# A helical minibinder against an Alicyclobacillus phosphatase

The target is a protein-tyrosine phosphatase from Alicyclobacillus, a type of enzyme that removes phosphate from tyrosine. The site is a stretch of surface loops and neighbouring helices, faced by a three-helix binder of 71 residues.

Target sequence: MHILFVCTGNTCRSPMAAAFLRRRVEERGLPWRVDSAGLMAMDGAPMTEHAANALSRRQVRAEGHQAKRLTREMLRESDLVLTMSRSHRDALVQVFPELADKVYTLYAFAHDVPEREAQDVADPFGGGEAEYEACASQLADLVDLAFERLLRTTAQGPEEGPEVKGDGASSEGD

Starting binder: QKIYSKEEMLKILEEQKKKIEEEGEKLKFDDIMISVLDEYIKIYKKKDEITEEDLEELERKFDEKFEELKQ

The predicted pose of the binder on its target:
């Protein structure tokens, strides 16, 4: 299973979402790949400081993140594409209508609702620490719902990945 | 706060532009990205250093251009 989160810049929303899902995947010992990319990302750009701080406060690892511009090959190689907004999804589907069945907004996938009912994960740009914290909290909740849906629909093993109630983050940040 | 040298940031922007221009199959977003990169290369040439706030503004510009495509 290869999951790709998409936003515009790949320095804030999509890497945070990927970090939250990667933590859950690692806790369960699942053989899933979790990546993120941006429609207009600067390759190699680090996560924004506010986003990194929001993850650090939750003891979620994301060190070494390097932004990646979304390419056609990444879309082709992904099993599931989760976008931060309806606009991101609609743009991808408009350009690649053959991919429509694997591209969802994170909200619609997490809540199992039609795309017309999806809400965006707001861009925290222009905000301070509080806006980025609220964004991180929203992403963590949506990713947990999306993860539970994926578990139900894929029946993934290795069977006995223990359900870790702790965090998948390393002790005390890093 | 990360602070980037002007020279480093200009190299990064130019290399990104070159990668996009050399791709055989460009997406429509790639042409918009090239346009924004050209604009910000000019803007950053006027700066002594590049801050996190400058990078956030570049991201905001990409978002603005993306929203214009939906119209």
């Amino acid at each position: 299973m290869h999951i790709l989160f998409v936003c515009t810049g790949n320095t804030c929303r999509s890497p945070m979402a990927a970090a939250f899902l990667r933590r859950r995947v690692e806790e369960r010992g699942l053989p899933w790949r979790v990546d993120s990319a941006g429609l207009m990302a600067m390759d190699g750009a680090p996560m924004t400081e506010h986003a990194a701080n929001a993850l650090s406060r939750r003891q979620v690892r994301a060190e070494g993140h390097q932004a990646k511009r979304l390419t056609r090959e990444m879309l082709r190689e992904s099993d599931l594409v989760l976008t931060m907004s309806r606009s991101h999804r609609d743009a991808l589907v408009q350009v690649f209508p053959e991919l429509a069945d694997k591209v969802y907004t994170l909200y619609a996938f997490a809540h199992d609702v039609p795309e017309r009912e999806a809400q965006d994960v707001a861009d925290p740009f222009g905000g301070g620490e509080a806006e980025y914290e609220a964004c991180a909290s929203q992403l963590a909740d949506l990713v947990d719902l999306a993860f539970e849906r994926l578990l139900r629909t894929t029946a993934q093993g290795p069977e006995e990945g223990p359900e870790v109630k702790g965090d998948g983050a390393s002790s005390e940040g890093d | 706060q990360k602070i980037y040298s002007k020279e480093e940031m200009l190299k990064i922007l130019e290399e990104q532009k070159k990668k996009i221009e050399e791709e055989g199959e460009k997406l429509k977003f790639d042409d918009i990205m090239i346009s924004v990169l050209d604009e910000y290369i000019k803007i950053y040439k006027k700066k002594d250093e590049i801050t996190e706030e400058d990078l956030e503004e570049l991201e905001r510009k990409f978002d603005e251009k993306f929203e214009e495509l939906k119209q």

None of these binders has been made or tested, so all structures and binding effects are predictions. Each variant is compared with the parent sequence, the best design so far. Edited positions always belong to the binder.

## Helix 3 and the target's T8 loop

The first variant is E59N+D63E. E59 touches target G9 and hydrogen-bonds to T11, while D63 hydrogen-bonds to target T8 near the like-charged D123. According to the prediction, the pair makes the binder better at holding the target. N59 only grazes the surface, but E63 keeps the T8 bond and adds a salt bridge to target R13, plausibly through its longer reach. Both edits are kept.

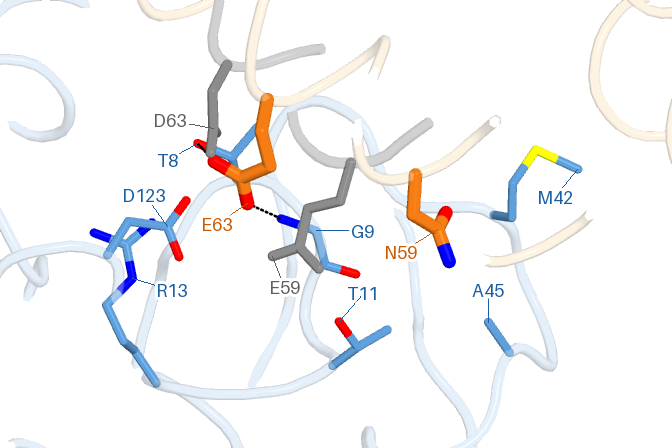
E59N+D63E near target T8, T11 and R13, with old side chains gray, new ones orange and target residues blue. In every panel, a dashed line is a polar contact in that particular model; a bond that most other predictions lack is treated as absent in the text.

## Helices 1 and 2 and the loop between them

In L13S+Q16E, the original residues both rest on target M42, and Q16 also hydrogen-bonds to the backbone of A41 and D43. The pair seems to hurt predicted binding badly. No reliable placement emerges; serine offers methionine little nonpolar surface, which may contribute.

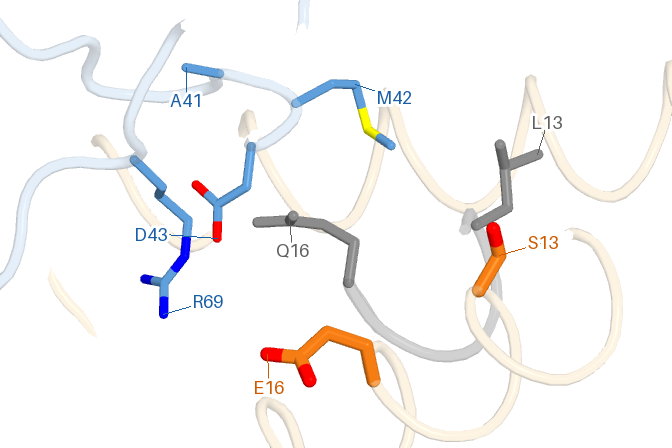
L13S+Q16E overlaid on the parent's pose, near target M42 and D43.

E25W+D30I replaces the salt-bridge partners of target R72 and R69, respectively. This is likely a far poorer binder than the parent sequence. Its position is uncertain, perhaps because neither replacement can balance an arginine's charge.

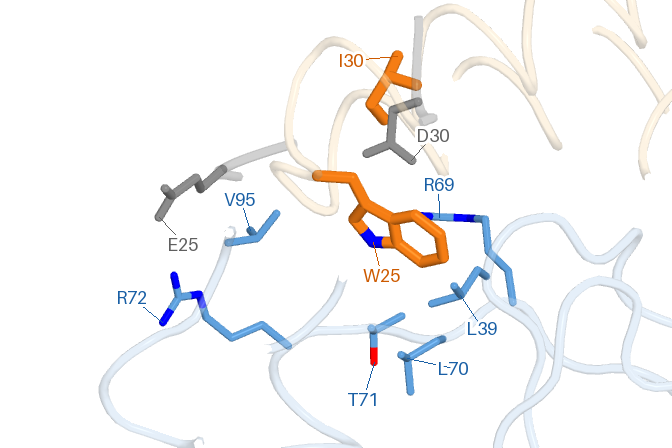
E25W+D30I overlaid on the parent's pose, near target R69 and R72.

E25P+M33F changes the same R72 partner and a methionine lying against target M40 and A41. Under this variant, interaction is predicted to be disfavoured. P25 makes no lasting contact. F33 adds target R69, but binder F29 loses target M40 and binder F62 loses M42, so the rigid ring may disturb its neighbours.

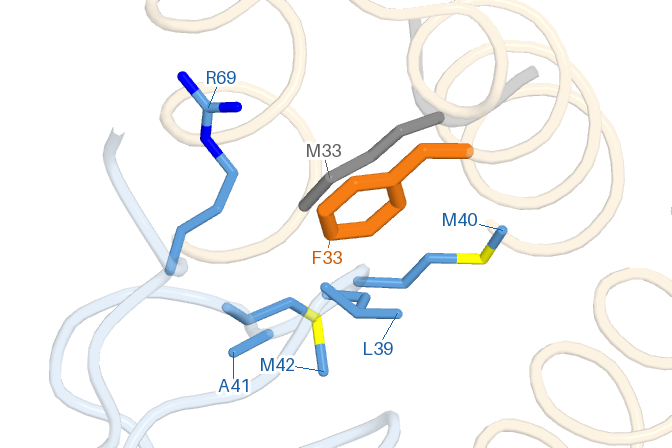
M33F beside target M40, A41 and R69.

## The face opposite target L39 and M40

F62Y+F66E alters two rings: F62 covers target M40 and M42, and F66 meets L39, M40, S87 and H88. Modelling suggests much poorer binding. No dependable arrangement is found, probably because burying a charge or hydroxyl against this largely nonpolar patch is costly.

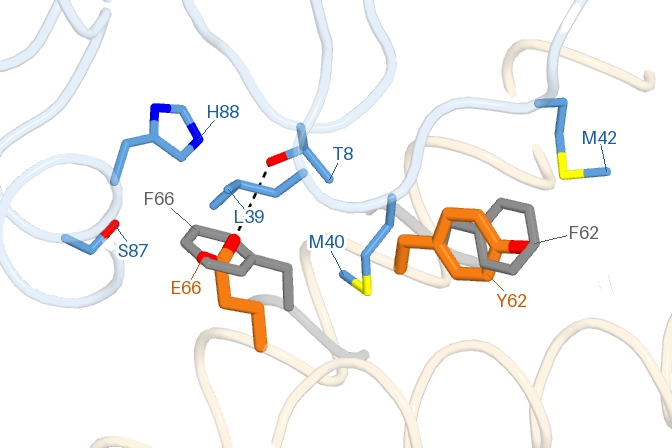
F62Y+F66E near target L39, M40, M42 and H88.

F29G+E63D removes a ring touching target L39, M40 and A91 and shortens the partner of target T8 and R13. The prediction has the binder much worse at holding the target, with no trustworthy pose. Glycine strips away packing and can loosen a helix, while aspartate may fall short of R13.

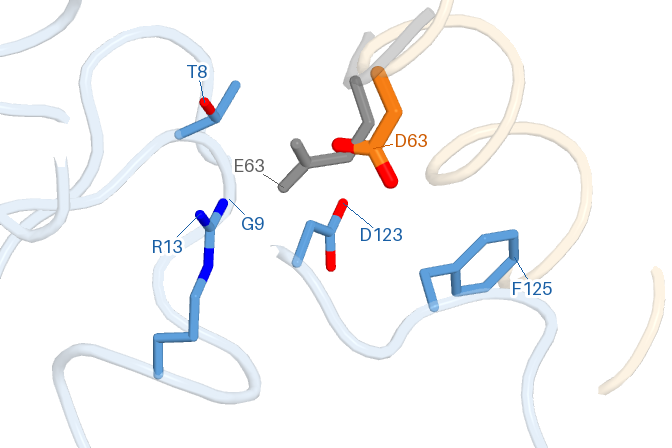
E63D overlaid on the parent's pose, near target T8, R13 and D123.

## Around target M42 and the A91 helix

Next comes Q16A+L27F. Q16 touches target M42 and bonds to the neighbouring backbone, and L27 lies against target V95 and F96. The pair seems to help predicted binding greatly. A16 retains only M42, and F27 keeps both partners. The binder shifts, bringing its Y4 onto target P46 and its I12 onto M42 and A45. A smaller residue at 16 may allow closer seating, although the larger ring could also contribute. Both edits carry forward.

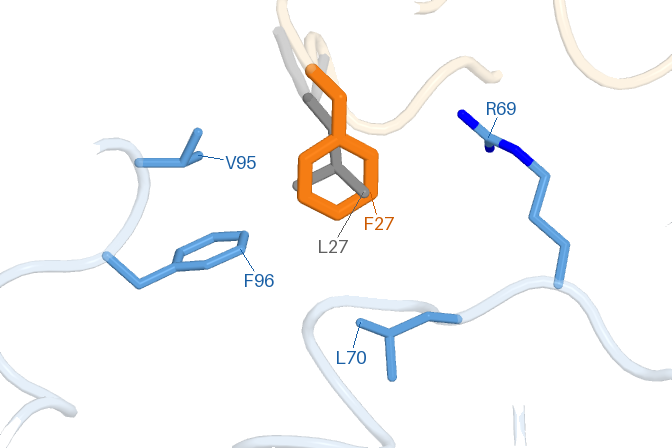
L27F beside target V95 and F96.

L13M+K70Y changes residues touching target M42 and S87, respectively. The result is likely a better binder than the parent sequence. M13 stays on M42, while Y70 meets target A91, whose methyl group may suit a ring. Both edits are retained.

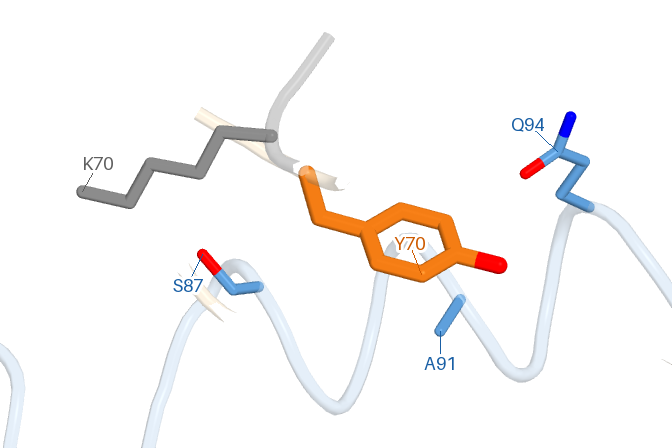
K70Y near target S87, A91 and Q94.

In A16E+L55Y, the outgoing alanine touches target M42 and the leucine just brushes target P46. Interaction is expected to be disfavoured. E16 bonds to the target's D43 backbone and pairs with R69, but sits near D43's negative charge. Y55 lies against target P46 and bonds to its backbone. Losses elsewhere, between binder K2 and target E49 and between binder E56 and target Y132, may offset these gains.

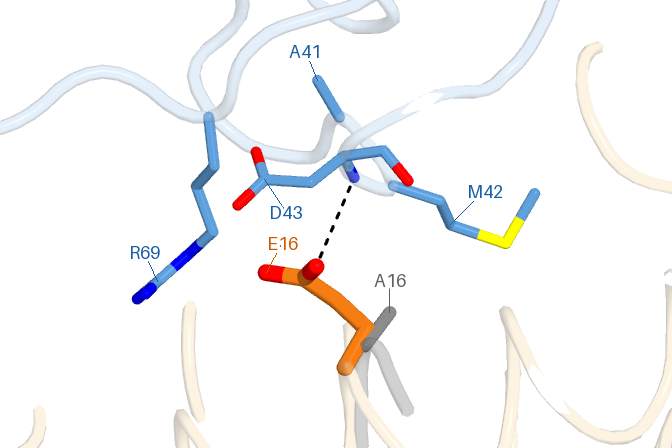
A16E near target M42, D43 and R69.

## Along helix 3 and its surroundings

E52I+Y70Q replaces a glutamate that touches target T48 and bonds to the E49 backbone, along with the ring on target A91. Modelling suggests far poorer binding. I52 hardly reaches E49, and Q70 meets target S87 instead of A91. Relieving the like-charge pairing with E49 apparently cannot repay the lost contacts.

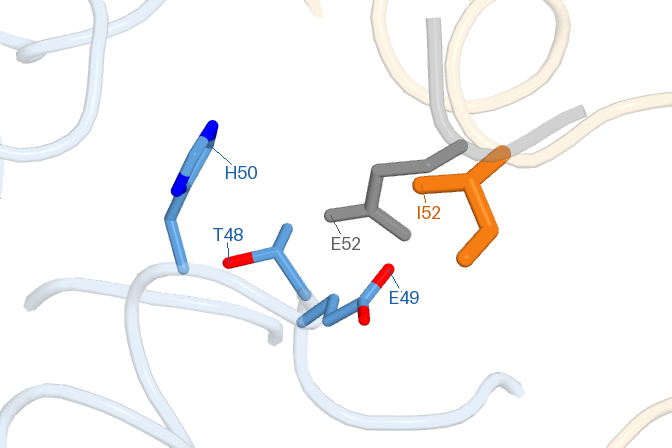
E52I near target T48, E49 and H50.

E23F+E67D changes a salt-bridge partner of target R69 and a hydrogen-bond partner of target S87. According to the prediction, the binder becomes worse at holding the target. F23 finds no stable partner and the shorter D67 only skims S87, so polar links seem to be lost without compensation.

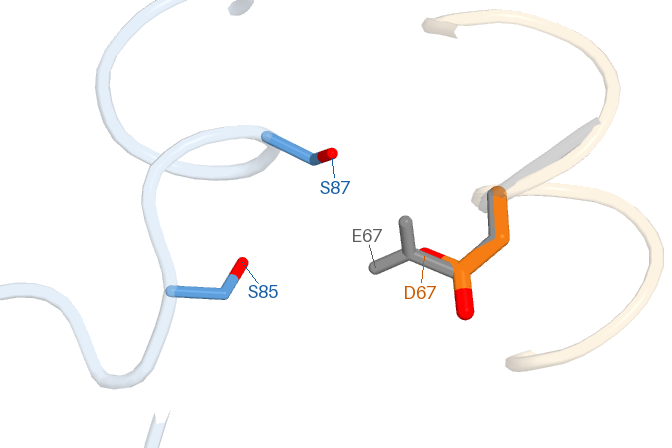
E67D near target S85 and S87.

E52S+E63R alters the glutamate at target T48 and E49 and the one linking target T8 and R13. The pair seems to hurt predicted binding. S52 makes only faint contact. R63 gains a salt bridge to target D123, but loses the T8 hydrogen bond and faces the positive R13, possibly a poor exchange.

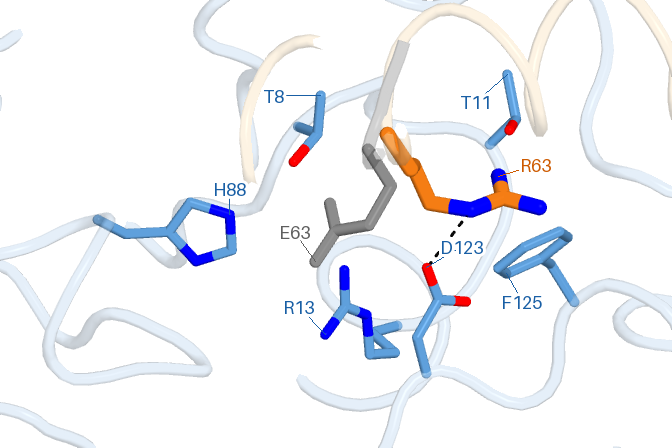
E63R near target T8, R13 and D123.

In K26P+L55Y, the lysine has no persistent target contact and the leucine grazes target P46. This is likely a better binder than the parent sequence. Y55 bonds to the P46 backbone and rests against P46 and T48, while binder E52 gains a bond to the target's H50 backbone. P26 makes no lasting contact but may stiffen its loop. L55Y fared worse alongside A16E, so its companion edit appears to matter. K26P and L55Y both carry forward.

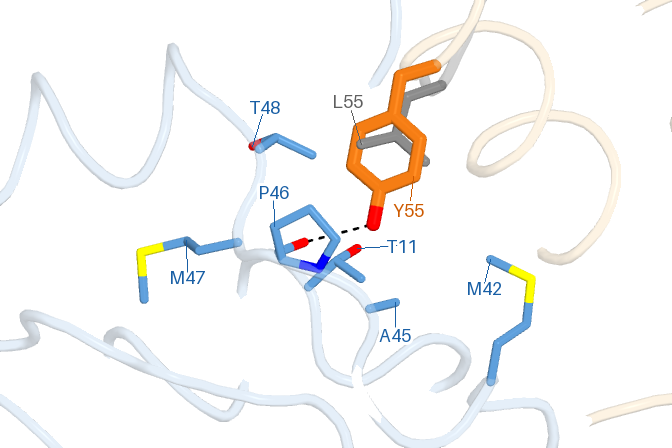
L55Y beside target P46 and T48.

A16E+E56D changes the alanine on target M42 and a glutamate bonded to target Y132 and the G126 backbone. Interaction is predicted to be essentially unaffected. D56 keeps only its Y132 bond, while E16 again bonds to the target's D43 backbone and pairs with R69 despite the nearby negative charge. Gains and losses may cancel, and the parent sequence stays.

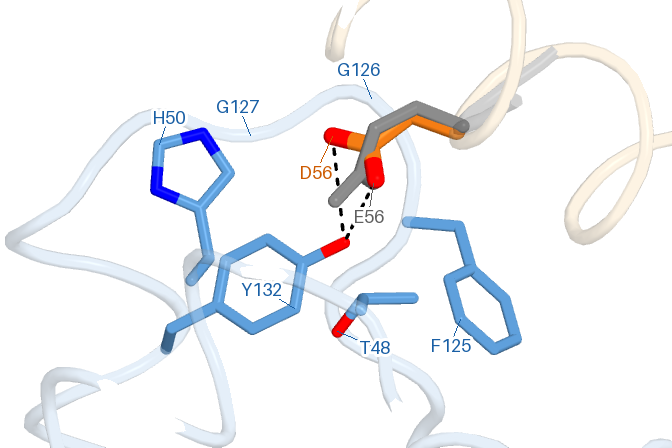
E56D near target G126 and Y132.

## The binder's N-terminus and the central patch

K2M+M33F replaces the salt-bridge partner of target E49 and the methionine on target M40 and A41. Modelling suggests much poorer binding. The complex is too uncertain to read contacts from, and either the lost charge or the bulkier ring could be responsible.

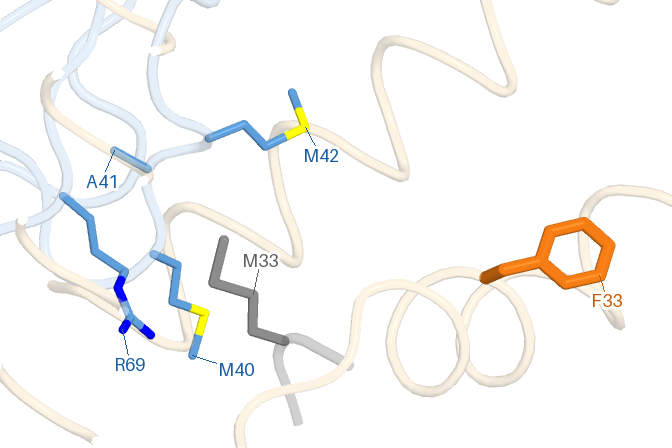
M33F overlaid on the parent's pose, near target M40 and A41.

A16E+M33F changes residues that together touch target M40, A41 and M42. The prediction has the binder far worse at holding the target. F33 touches all three, and E16 bonds to the D43 backbone without its R69 bridge. Binder I12 loses target G44, and binder N59 loses target F125. Since A16E was tolerated alongside E56D, suspicion falls on F33, though the contacts hardly explain so large a drop.

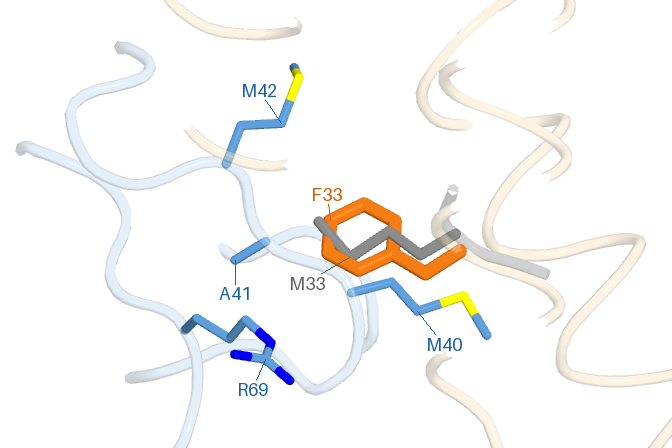
M33F beside target M40, A41 and M42.

K2M+R60K alters the partner of target E49 and an arginine resting on target F125. The pair seems to hurt predicted binding severely, and no credible placement emerges. Methionine cannot form a salt bridge, and lysine lacks arginine's flat end for lying against a ring, so either could matter.

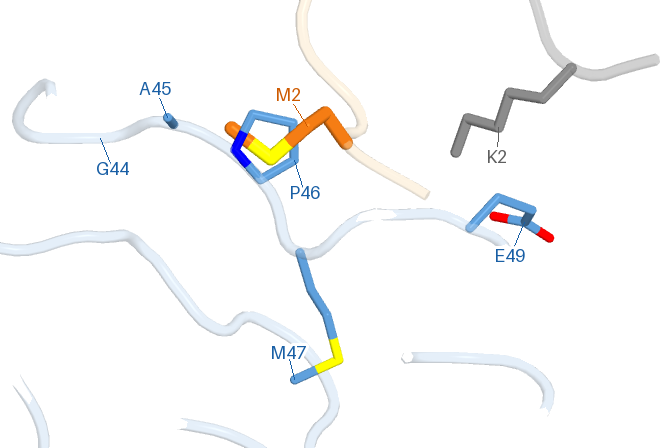
K2M overlaid on the parent's pose, near target P46 and E49.

## What the target wants

The best design carries L13M+Q16A+K26P+L27F+L55Y+E59N+D63E+K70Y. It is predicted to bind far better than the starting binder, with a confidently modelled interface.

Final binder: QKIYSKEEMLKIMEEAKKKIEEEGEPFKFDDIMISVLDEYIKIYKKKDEITEEDYEELNRKFEEKFEELYQ

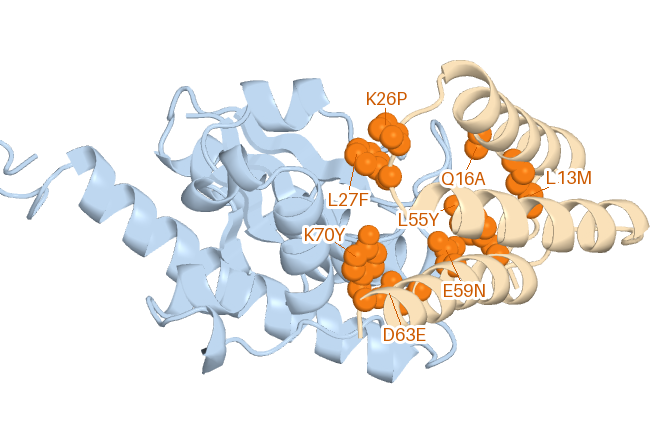
The final complex, with the target pale blue, the binder pale orange and side chains that differ from the start as orange spheres.

Because edits came in pairs, individual preferences are inferences. The predictions favour nonpolar cover for target L39, M40 and M42: phenylalanines at binder positions 29, 62 and 66, flexible methionines at 13 and 33, and a small alanine at 16. Around this centre, aromatic residues at binder positions 27, 55 and 70 suit target F96, P46 and A91, respectively.

The favoured polar contacts match both charge and reach. Binder E63 links target T8 and R13, binder D30 pairs with target R69, and binder K2 pairs with target E49. Glutamates at binder positions 52 and 67 hydrogen-bond to target H50 and S87.

The predictions argue against stripping or charging the central rings, placing phenylalanine at binder position 33, shortening or reversing the charge of binder E63, and trading salt-bridge partners for hydrophobic residues.